The most distinctive residue of this site is a tryptophan, set in a loop beside a serine at one edge of the surface where the binder docks. The target is a flavin reductase like domain-containing protein from an Acholeplasmataceae bacterium, and the binder is a 75-residue minibinder. All structures and binding effects described here are computed, not measured, and would need experiments to confirm them.

Target sequence: MKEKDIATFNENFFDLMEKDYGLLTAGTIDNFNAMTISWGAIGTLWRRNTFTVYVRPSRFTYHFLTKQDYFTISYFPKSFHDKLTYLGTKSGRDEDKIKKCNLTPIAVKNNAVTYEEARLTFVCRKLYEADFLPDSIPETVKNRFYLQKDYHRLFIGEIVQVLSSED
Starting binder sequence: SEIEKRLEEMLARRKLAEKWKDDPFGLLAVARMLREELEKILKEAREAGKELTPEQRKKAEEAREAFEDFVDALN

A model of the two together, with the target as the first chain:
Amino acid sequence: MKEKDIATFNENFFDLMEKDYGLLTAGTIDNFNAMTISWGAIGTLWRRNTFTVYVRPSRFTYHFLTKQDYFTISYFPKSFHDKLTYLGTKSGRDEDKIKKCNLTPIAVKNNAVTYEEARLTFVCRKLYEADFLPDSIPETVKNRFYLQKDYHRLFIGEIVQVLSSED
Amino acid sequence: SEIEKRLEEMLARRKLAEKWKDDPFGLLAVARMLREELEKILKEAREAGKELTPEQRKKAEEAREAFEDFVDALN
Repeated sequence: MKEKDIATFNENFFDLMEKDYGLLTAGTIDNFNAMTISWGAIGTLWRRNTFTVYVRPSRFTYHFLTKQDYFTISYFPKSFHDKLTYLGTKSGRDEDKIKKCNLTPIAVKNNAVTYEEARLTFVCRKLYEADFLPDSIPETVKNRFYLQKDYHRLFIGEIVQVLSSED
Repeated sequence: SEIEKRLEEMLARRKLAEKWKDDPFGLLAVARMLREELEKILKEAREAGKELTPEQRKKAEEAREAFEDFVDALN
């Protein structure tokens, strides 16, 4: 993977969220945790480029995010997922023959963790975190997503490095 | 019908995802597989246009809701 200038980033972020899905990883190469995400935001805050993620306290990754300074968001090639899809559908009825896709974790800048198989990684340093305030959430949203009152915590990360396997 | 067949495949894939609930990359792969099946269902519904029966329209909406519930649960 090669370091990429964020100013040259030209992918549709809504396609990343809606079609690719990301892997949020927190911790160090010796002790990390990851979860799949489809919600997020990119932008600027305090003159820094940011990636914001939202994580429920019930997620194991939450505890890594609260204790660590760095996290990554990784996206994977379509061809990698197509191969997994084929293996999964070929057996049909035999769940024991479907193998997990093994990722190869690698350490990157500041001992953050990404994966050799990723095509795009945002390496982030945590800038700010806060719980959503329940009184500020629309009632329809609370009824749809927070019946158990497990409100997300937001984590705003400064993007300190962008890694890409393409180009 | 093709819509009912694709819904059955989506539900089978969702059941398989329960065995991978602690595997974030496996869940990512399942999310992509479910999205591909939903896109096929929606494409067939668009091509059928106003010829869809009420039952077929209901099943397409059920497939969309099942996918949205799965993806929401990831977050």

That tryptophan is target W39, next to S38. Away from it the site turns greasy, with F76, F80, L84, C101 and L103, while charged residues such as D20, E95 and R144 are spread around it. The binder lays its middle helix over the greasy part. Its first helix and the loop after it run near E95 and I98, and its C-terminal end reaches S38 and W39. Each step below is compared with the parent, the best design so far.

The first step is a single swap, W20K, in the loop after the binder's first helix. W20 packs on target I98. The model output for W20K is improved predicted binding, so K20 joins the parent. The lysine still touches I98, and its side chain now also packs on E95 and hydrogen-bonds to that residue's backbone. A likely reason is charge: a positive lysine suits a spot beside a glutamate better than a neutral indole.

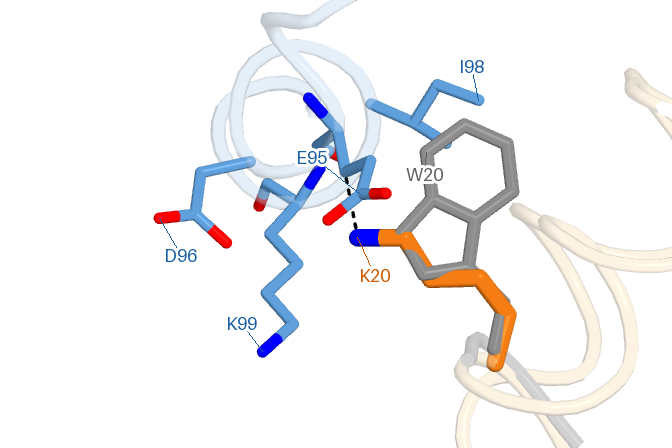
Close-up of W20K near target E95, D96, I98 and K99, with the old side chain in gray, the new one in orange and the target in blue. Throughout, dashed lines are the polar contacts of just the one model drawn; the description keeps to bonds found in a majority of the models.

The next step pairs R13Y on the first helix with L74M near the C-terminus. R13 only grazes target T89, while L74 packs on T36 and its backbone hydrogen-bonds to R59. The predicted affinity reads flat, and the parent stays as it is. Y13 finds no lasting partner on the target. M74 keeps both of the leucine's contacts and adds Y21, which fits with methionine and leucine being similar in size and greasiness.

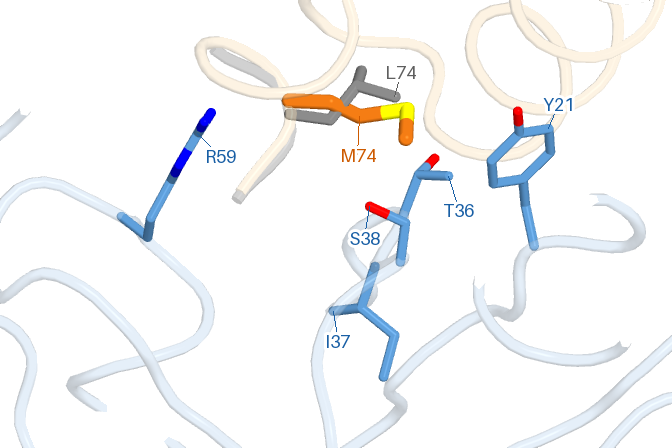
Close-up of L74M with target Y21, T36, I37, S38 and R59.

Now come P24N, R32K and N75Q together. P24 packs on target A34 and M35, and its backbone bonds to T36. R32 forms a salt bridge with D20, packs on Y21 and H81, and hydrogen-bonds to H81. N75 packs on S38 and W39, its side chain hydrogen-bonds to both, and its backbone bonds to H152. This variant is predicted to be a much looser binder than the parent, which is kept. The model settles on no reliable placement for it, so no contacts are available to explain the result or to divide the blame.

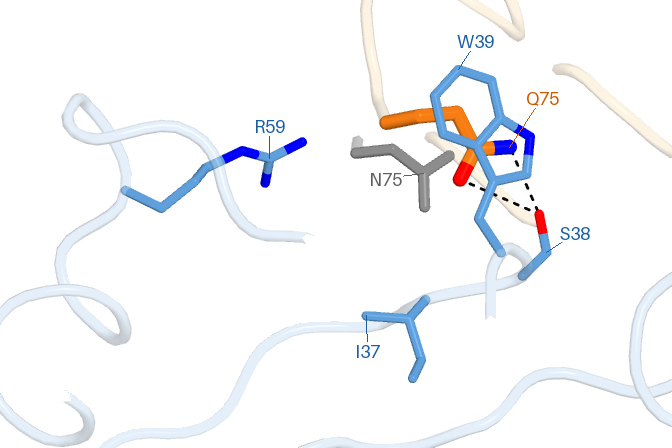
Close-up of N75Q with target I37, S38, W39 and R59.

The following step combines M33I, D72R and L74M. M33 packs on target T85, D72 forms a salt bridge with R144 and packs on F145, and L74 holds T36 and R59 as before. In this variant the predicted bond with the target is far weaker than in the parent, which stands. The pose is again unreliable. D72R does place a positive charge where the parent's acid faces R144, so repulsion is a plausible contributor, though the trio cannot be separated.

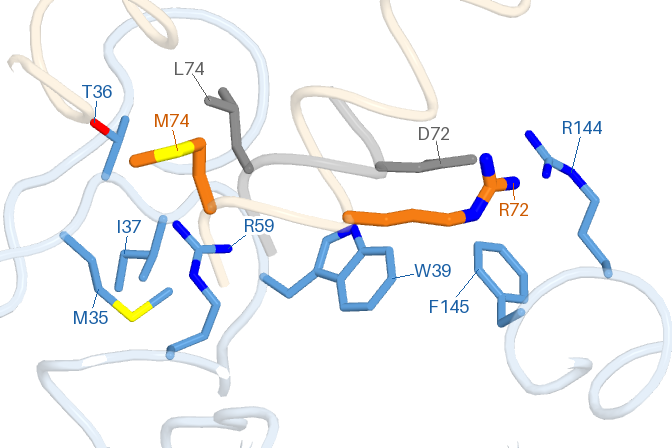
Close-up of D72R and L74M, laid onto the earlier design's pose, with target M35, T36, I37, W39, R59, R144 and F145.

R13Y returns in the next step, this time with L11V, also on the first helix. L11 has no steady contact with the target, and R13 still only brushes T89. The direction of predicted binding is upward, and both swaps enter the parent. V11 touches nothing on the target, but Y13 now packs on K90 and hydrogen-bonds to it. K20 gives up its hydrogen bond to the backbone of E95. Tyrosine's mix of ring and hydroxyl may suit K90, yet the gain belongs to the pair, since R13Y beside L74M made no such contact and brought no predicted gain.

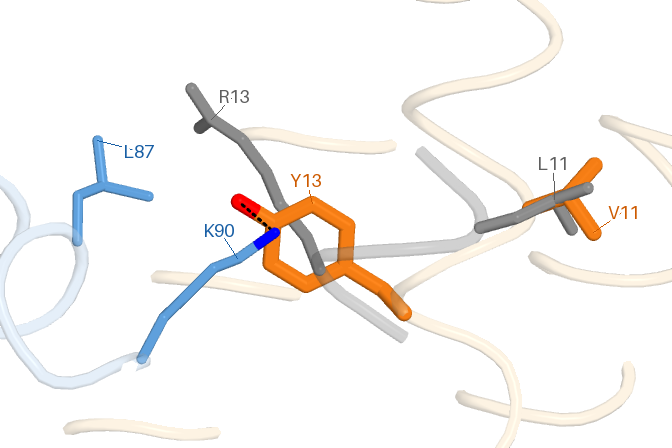
Close-up of R13Y and L11V, with the old binder laid onto the new pose, near target L87 and K90.

F25N is made alone, in the middle helix. F25 packs on target F76, F80, D82, C101 and L103. With this swap the binder is expected to bind the target much less tightly, and the parent keeps its phenylalanine. N25 still packs on L103, and its side chain hydrogen-bonds to the backbone of C101, but the contacts with F76 and F80 are gone. The likely reason is that a small polar side chain cannot replace an aromatic ring in a greasy pocket.

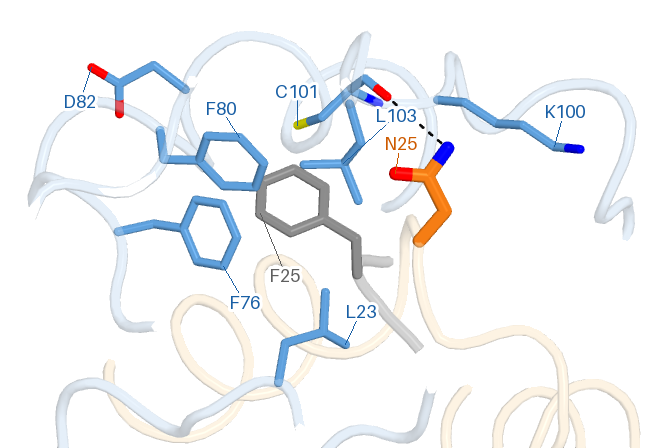
Close-up of F25N with target L23, F76, F80, D82, K100, C101 and L103.

The next step joins R35L in the middle helix to E68F in the third. R35 packs on target E18 and K19, and its side chain hydrogen-bonds to the backbone of E18. E68 has no steady contact. The model output is strongly impaired predicted binding, and neither swap is kept. L35 and F68 both lack steady contacts, the pose shifts, and L28 loses G22 and L23. Leucine has neither the charge nor the hydrogen-bonding ability that arginine offers beside E18, which may be part of the cause.

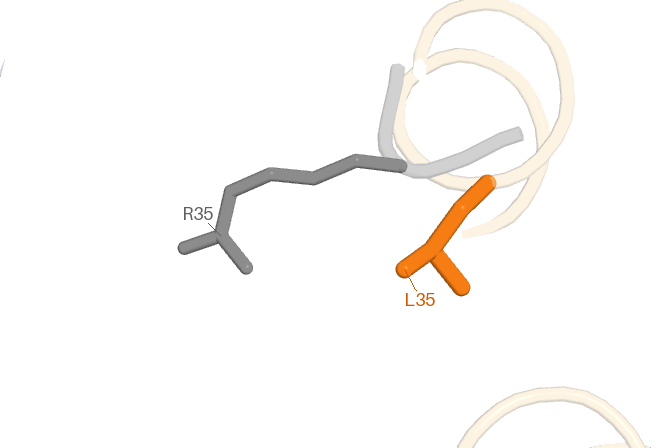
Close-up of R35L, with the old binder laid onto the new pose and no target residue close enough to be drawn.

D23A and A31K come next. D23, in the loop, barely reaches target I98, and A31 packs on Y21. Predicted affinity drops sharply, and the parent is unchanged. A23 grazes I98 and K99. K31 gains T36, by packing and by a hydrogen bond, and keeps Y21, but L28 loses G22 and L74 loses T36. One reading is that the larger lysine crowds its neighbors where alanine fits closely, though D23A cannot be ruled out as a contributor.

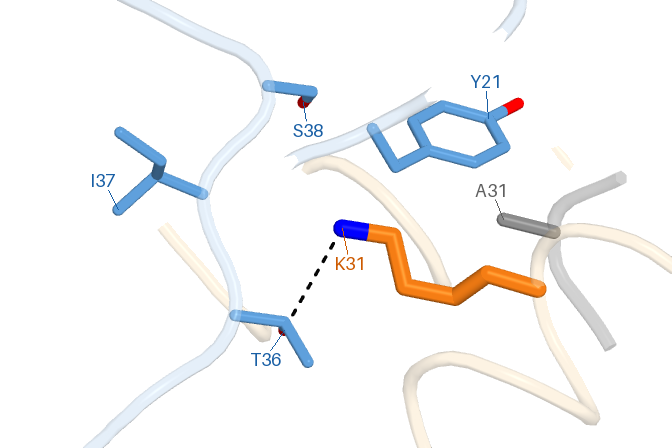
Close-up of A31K with target Y21, T36, I37 and S38.

This step makes Y13L, R32D and E36D together. Y13 packs on and hydrogen-bonds to target K90. R32 packs on D20 and Y21, and its side chain hydrogen-bonds to the backbones of D20, F76 and P77. E36 has no steady contact. The combination is predicted to be a far looser binder than the parent, which is retained. L13 loses K90, D32 turns to H81, D36 barely meets K78, and the pose shifts. Putting an acid in place of the arginine beside D20 is a likely source of repulsion, though the swaps are not tested apart.

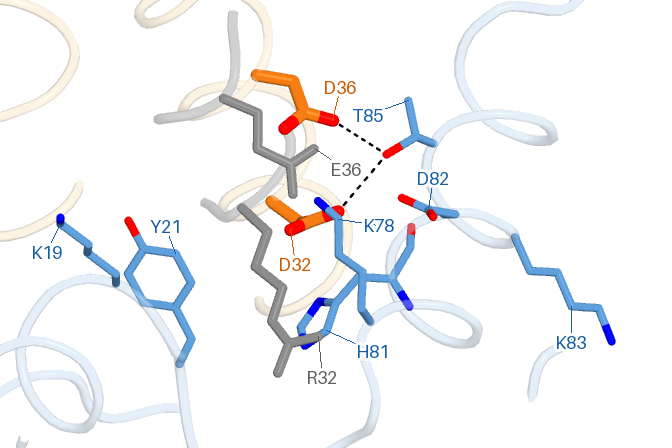
Close-up of R32D and E36D with target K19, Y21, K78, H81, D82, K83 and T85.

L28N is tested alone. L28 packs on target Y21, G22, L23, T36 and F76. In this variant the predicted bond with the target is much weaker than in the parent, so the leucine stays. N28 keeps Y21 and T36 and gains hydrogen bonds to H81 and to the backbone of Y21, but G22, L23 and F76 are lost. Those new polar contacts apparently do not repay the lost greasy packing.

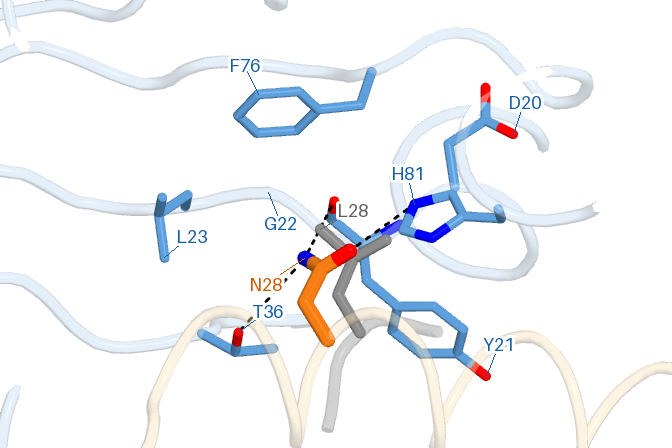
Close-up of L28N with target D20, Y21, G22, L23, T36, F76 and H81.

K20Y, F25H and L28V go in together. K20 packs on target I98, F25 on F76, F80, D82, C101 and L103, and L28 on Y21, G22, L23, T36 and F76. The direction of predicted binding is steeply downward, and the parent holds. Y20 packs on E95 and I98 and hydrogen-bonds to the backbone of E95. H25 keeps F80, C101 and L103, while V28 reaches only T36 and H81. Less greasy surface at positions 25 and 28 is a plausible cause, but no single swap can be blamed.

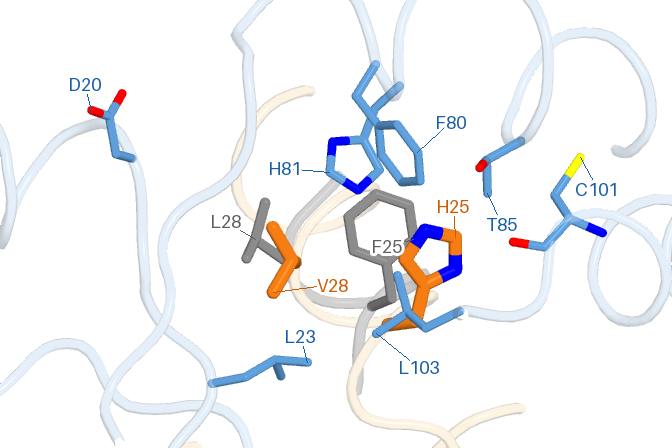
Close-up of F25H and L28V with target D20, L23, F80, H81, T85, C101 and L103.

L28A and L74K follow. L28 sits on the same target residues as before, and L74 packs on T36 while its backbone bonds to R59. This binder is expected to hold the target far less tightly, and neither swap is adopted. No dependable pose comes out, so the contacts cannot say why. Both swaps do remove greasy bulk that the parent uses against the target.

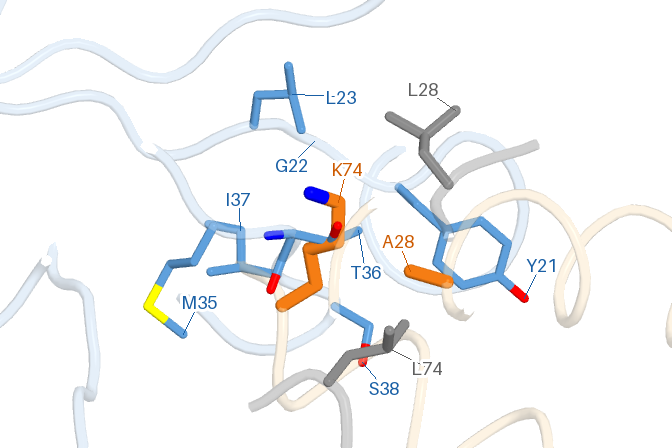
Close-up of L28A and L74K, laid onto the earlier design's pose, with target Y21, G22, L23, M35, T36, I37 and S38.

N75Q reappears, now with K21F in the loop. K21 has no steady contact, and N75 holds target S38, W39 and H152 as described earlier. The model output is again strongly impaired predicted binding, and the parent is kept. Q75 preserves all the asparagine's contacts and adds I37, while F21 packs on I98 and K100. The backbone bond from L74 to R59 disappears, but the contacts do not really explain so large a predicted drop.

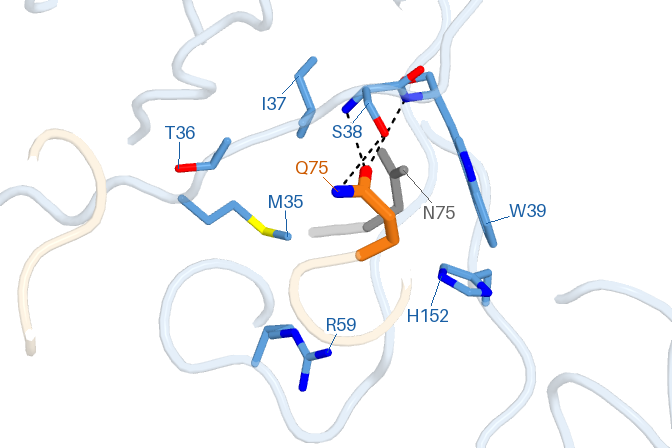
Close-up of N75Q with target M35, T36, I37, S38, W39, R59 and H152.

K21L is next paired with D72P. K21 still lacks a steady contact, and D72 forms its salt bridge with target R144 and packs on W39 and F145. Predicted affinity falls a long way, and the parent remains. The pose cannot be trusted, so the contacts give no answer. Proline carries no charge to offer R144 and tends to disrupt helices, which makes it a reasonable suspect.

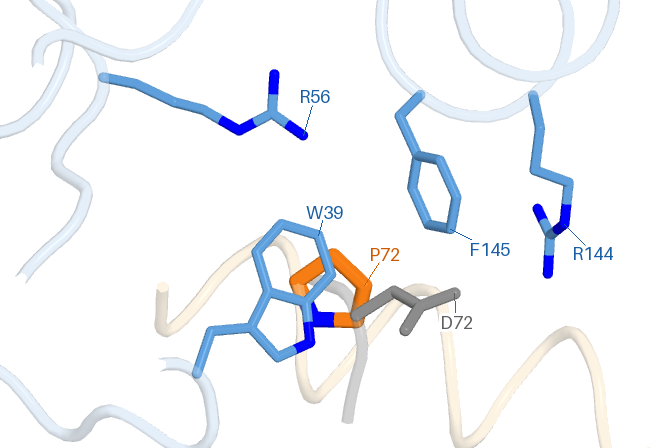
Close-up of D72P with target W39, R56, R144 and F145.

D23E and L28A make up this step. D23 barely touches target I98, and L28 fills its usual place among Y21, G22, L23, T36 and F76. The variant is predicted to be a much looser binder than the parent, which carries on unaltered. Once more there is no reliable pose to read. The loss of leucine's bulk is a fair suspicion, but D23E is present too.

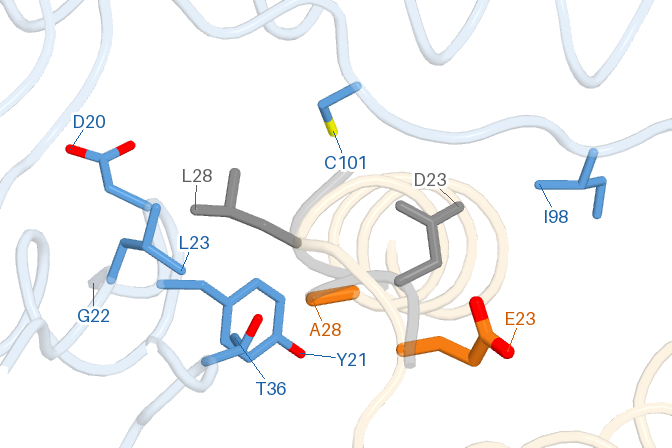
Close-up of L28A and D23E with target D20, Y21, G22, L23, T36, I98 and C101.

The next step changes M10I on the first helix with K43E and A45L at the far end of the middle one. None of the old residues has a steady contact with the target. The predicted bond is stronger than in the parent, and all the swaps are taken up. The new residues do not touch the target either. Nearby, though, A12 now packs on R93, Y13 on G92 and L16 on E95. Any benefit is presumably indirect, and the contacts do not show which swap supplies it.

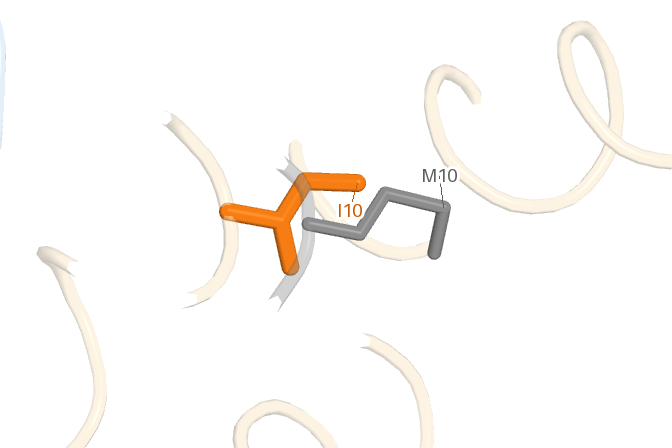
Close-up of M10I, with no target residue close enough to be drawn.

That last variant is the overall best, predicted to bind far better than the starting design. It carries M10I, L11V, R13Y, W20K, K43E and A45L.

Final binder sequence: SEIEKRLEEIVAYRKLAEKKKDDPFGLLAVARMLREELEKILEELREAGKELTPEQRKKAEEAREAFEDFVDALN

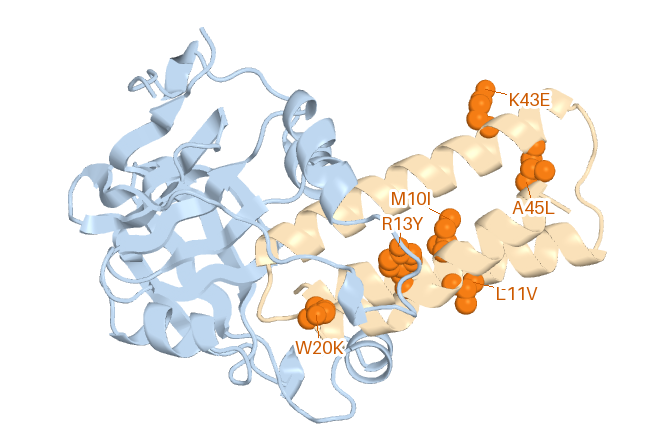
The whole final complex, with the target in pale blue, the binder in pale orange and the side chains that differ from the start as orange spheres.

What the predictions favor is a greasy middle helix with polar and charged anchors around it. F25 and L28 carry the center. The target's F76, F80, C101 and L103 want a large aromatic side chain at position 25, and the pocket around L23, T36 and F76 wants leucine at position 28. Asparagine alone is predicted to be costly at either one, and the smaller or more polar alternatives tried there fared badly too, though always in company. Small A31 is best left small beside Y21.

Around that center, keep R32 near D20 and R35 near E18, and keep an acid at position 72 to face R144. Keep P24 against A34 and M35, and N75 at S38 and W39, since even the close relative glutamine appears only in variants with large predicted losses. These lessons come from combined swaps, so they are cautions, not proofs. L74 seems to tolerate methionine in one pairing, while lysine there is untested on its own.

Near E95, lysine at position 20 has the clearest support, because that swap was made alone. Tyrosine at position 13 looks useful when it reaches the K90 to G92 stretch, but its share of the gain is unsettled. Avoid placing acids beside D20, positive charges beside R144, or small polar groups in the greasy center. Swaps away from the interface deserve a place as well, since some of them accompany a predicted gain without touching the target.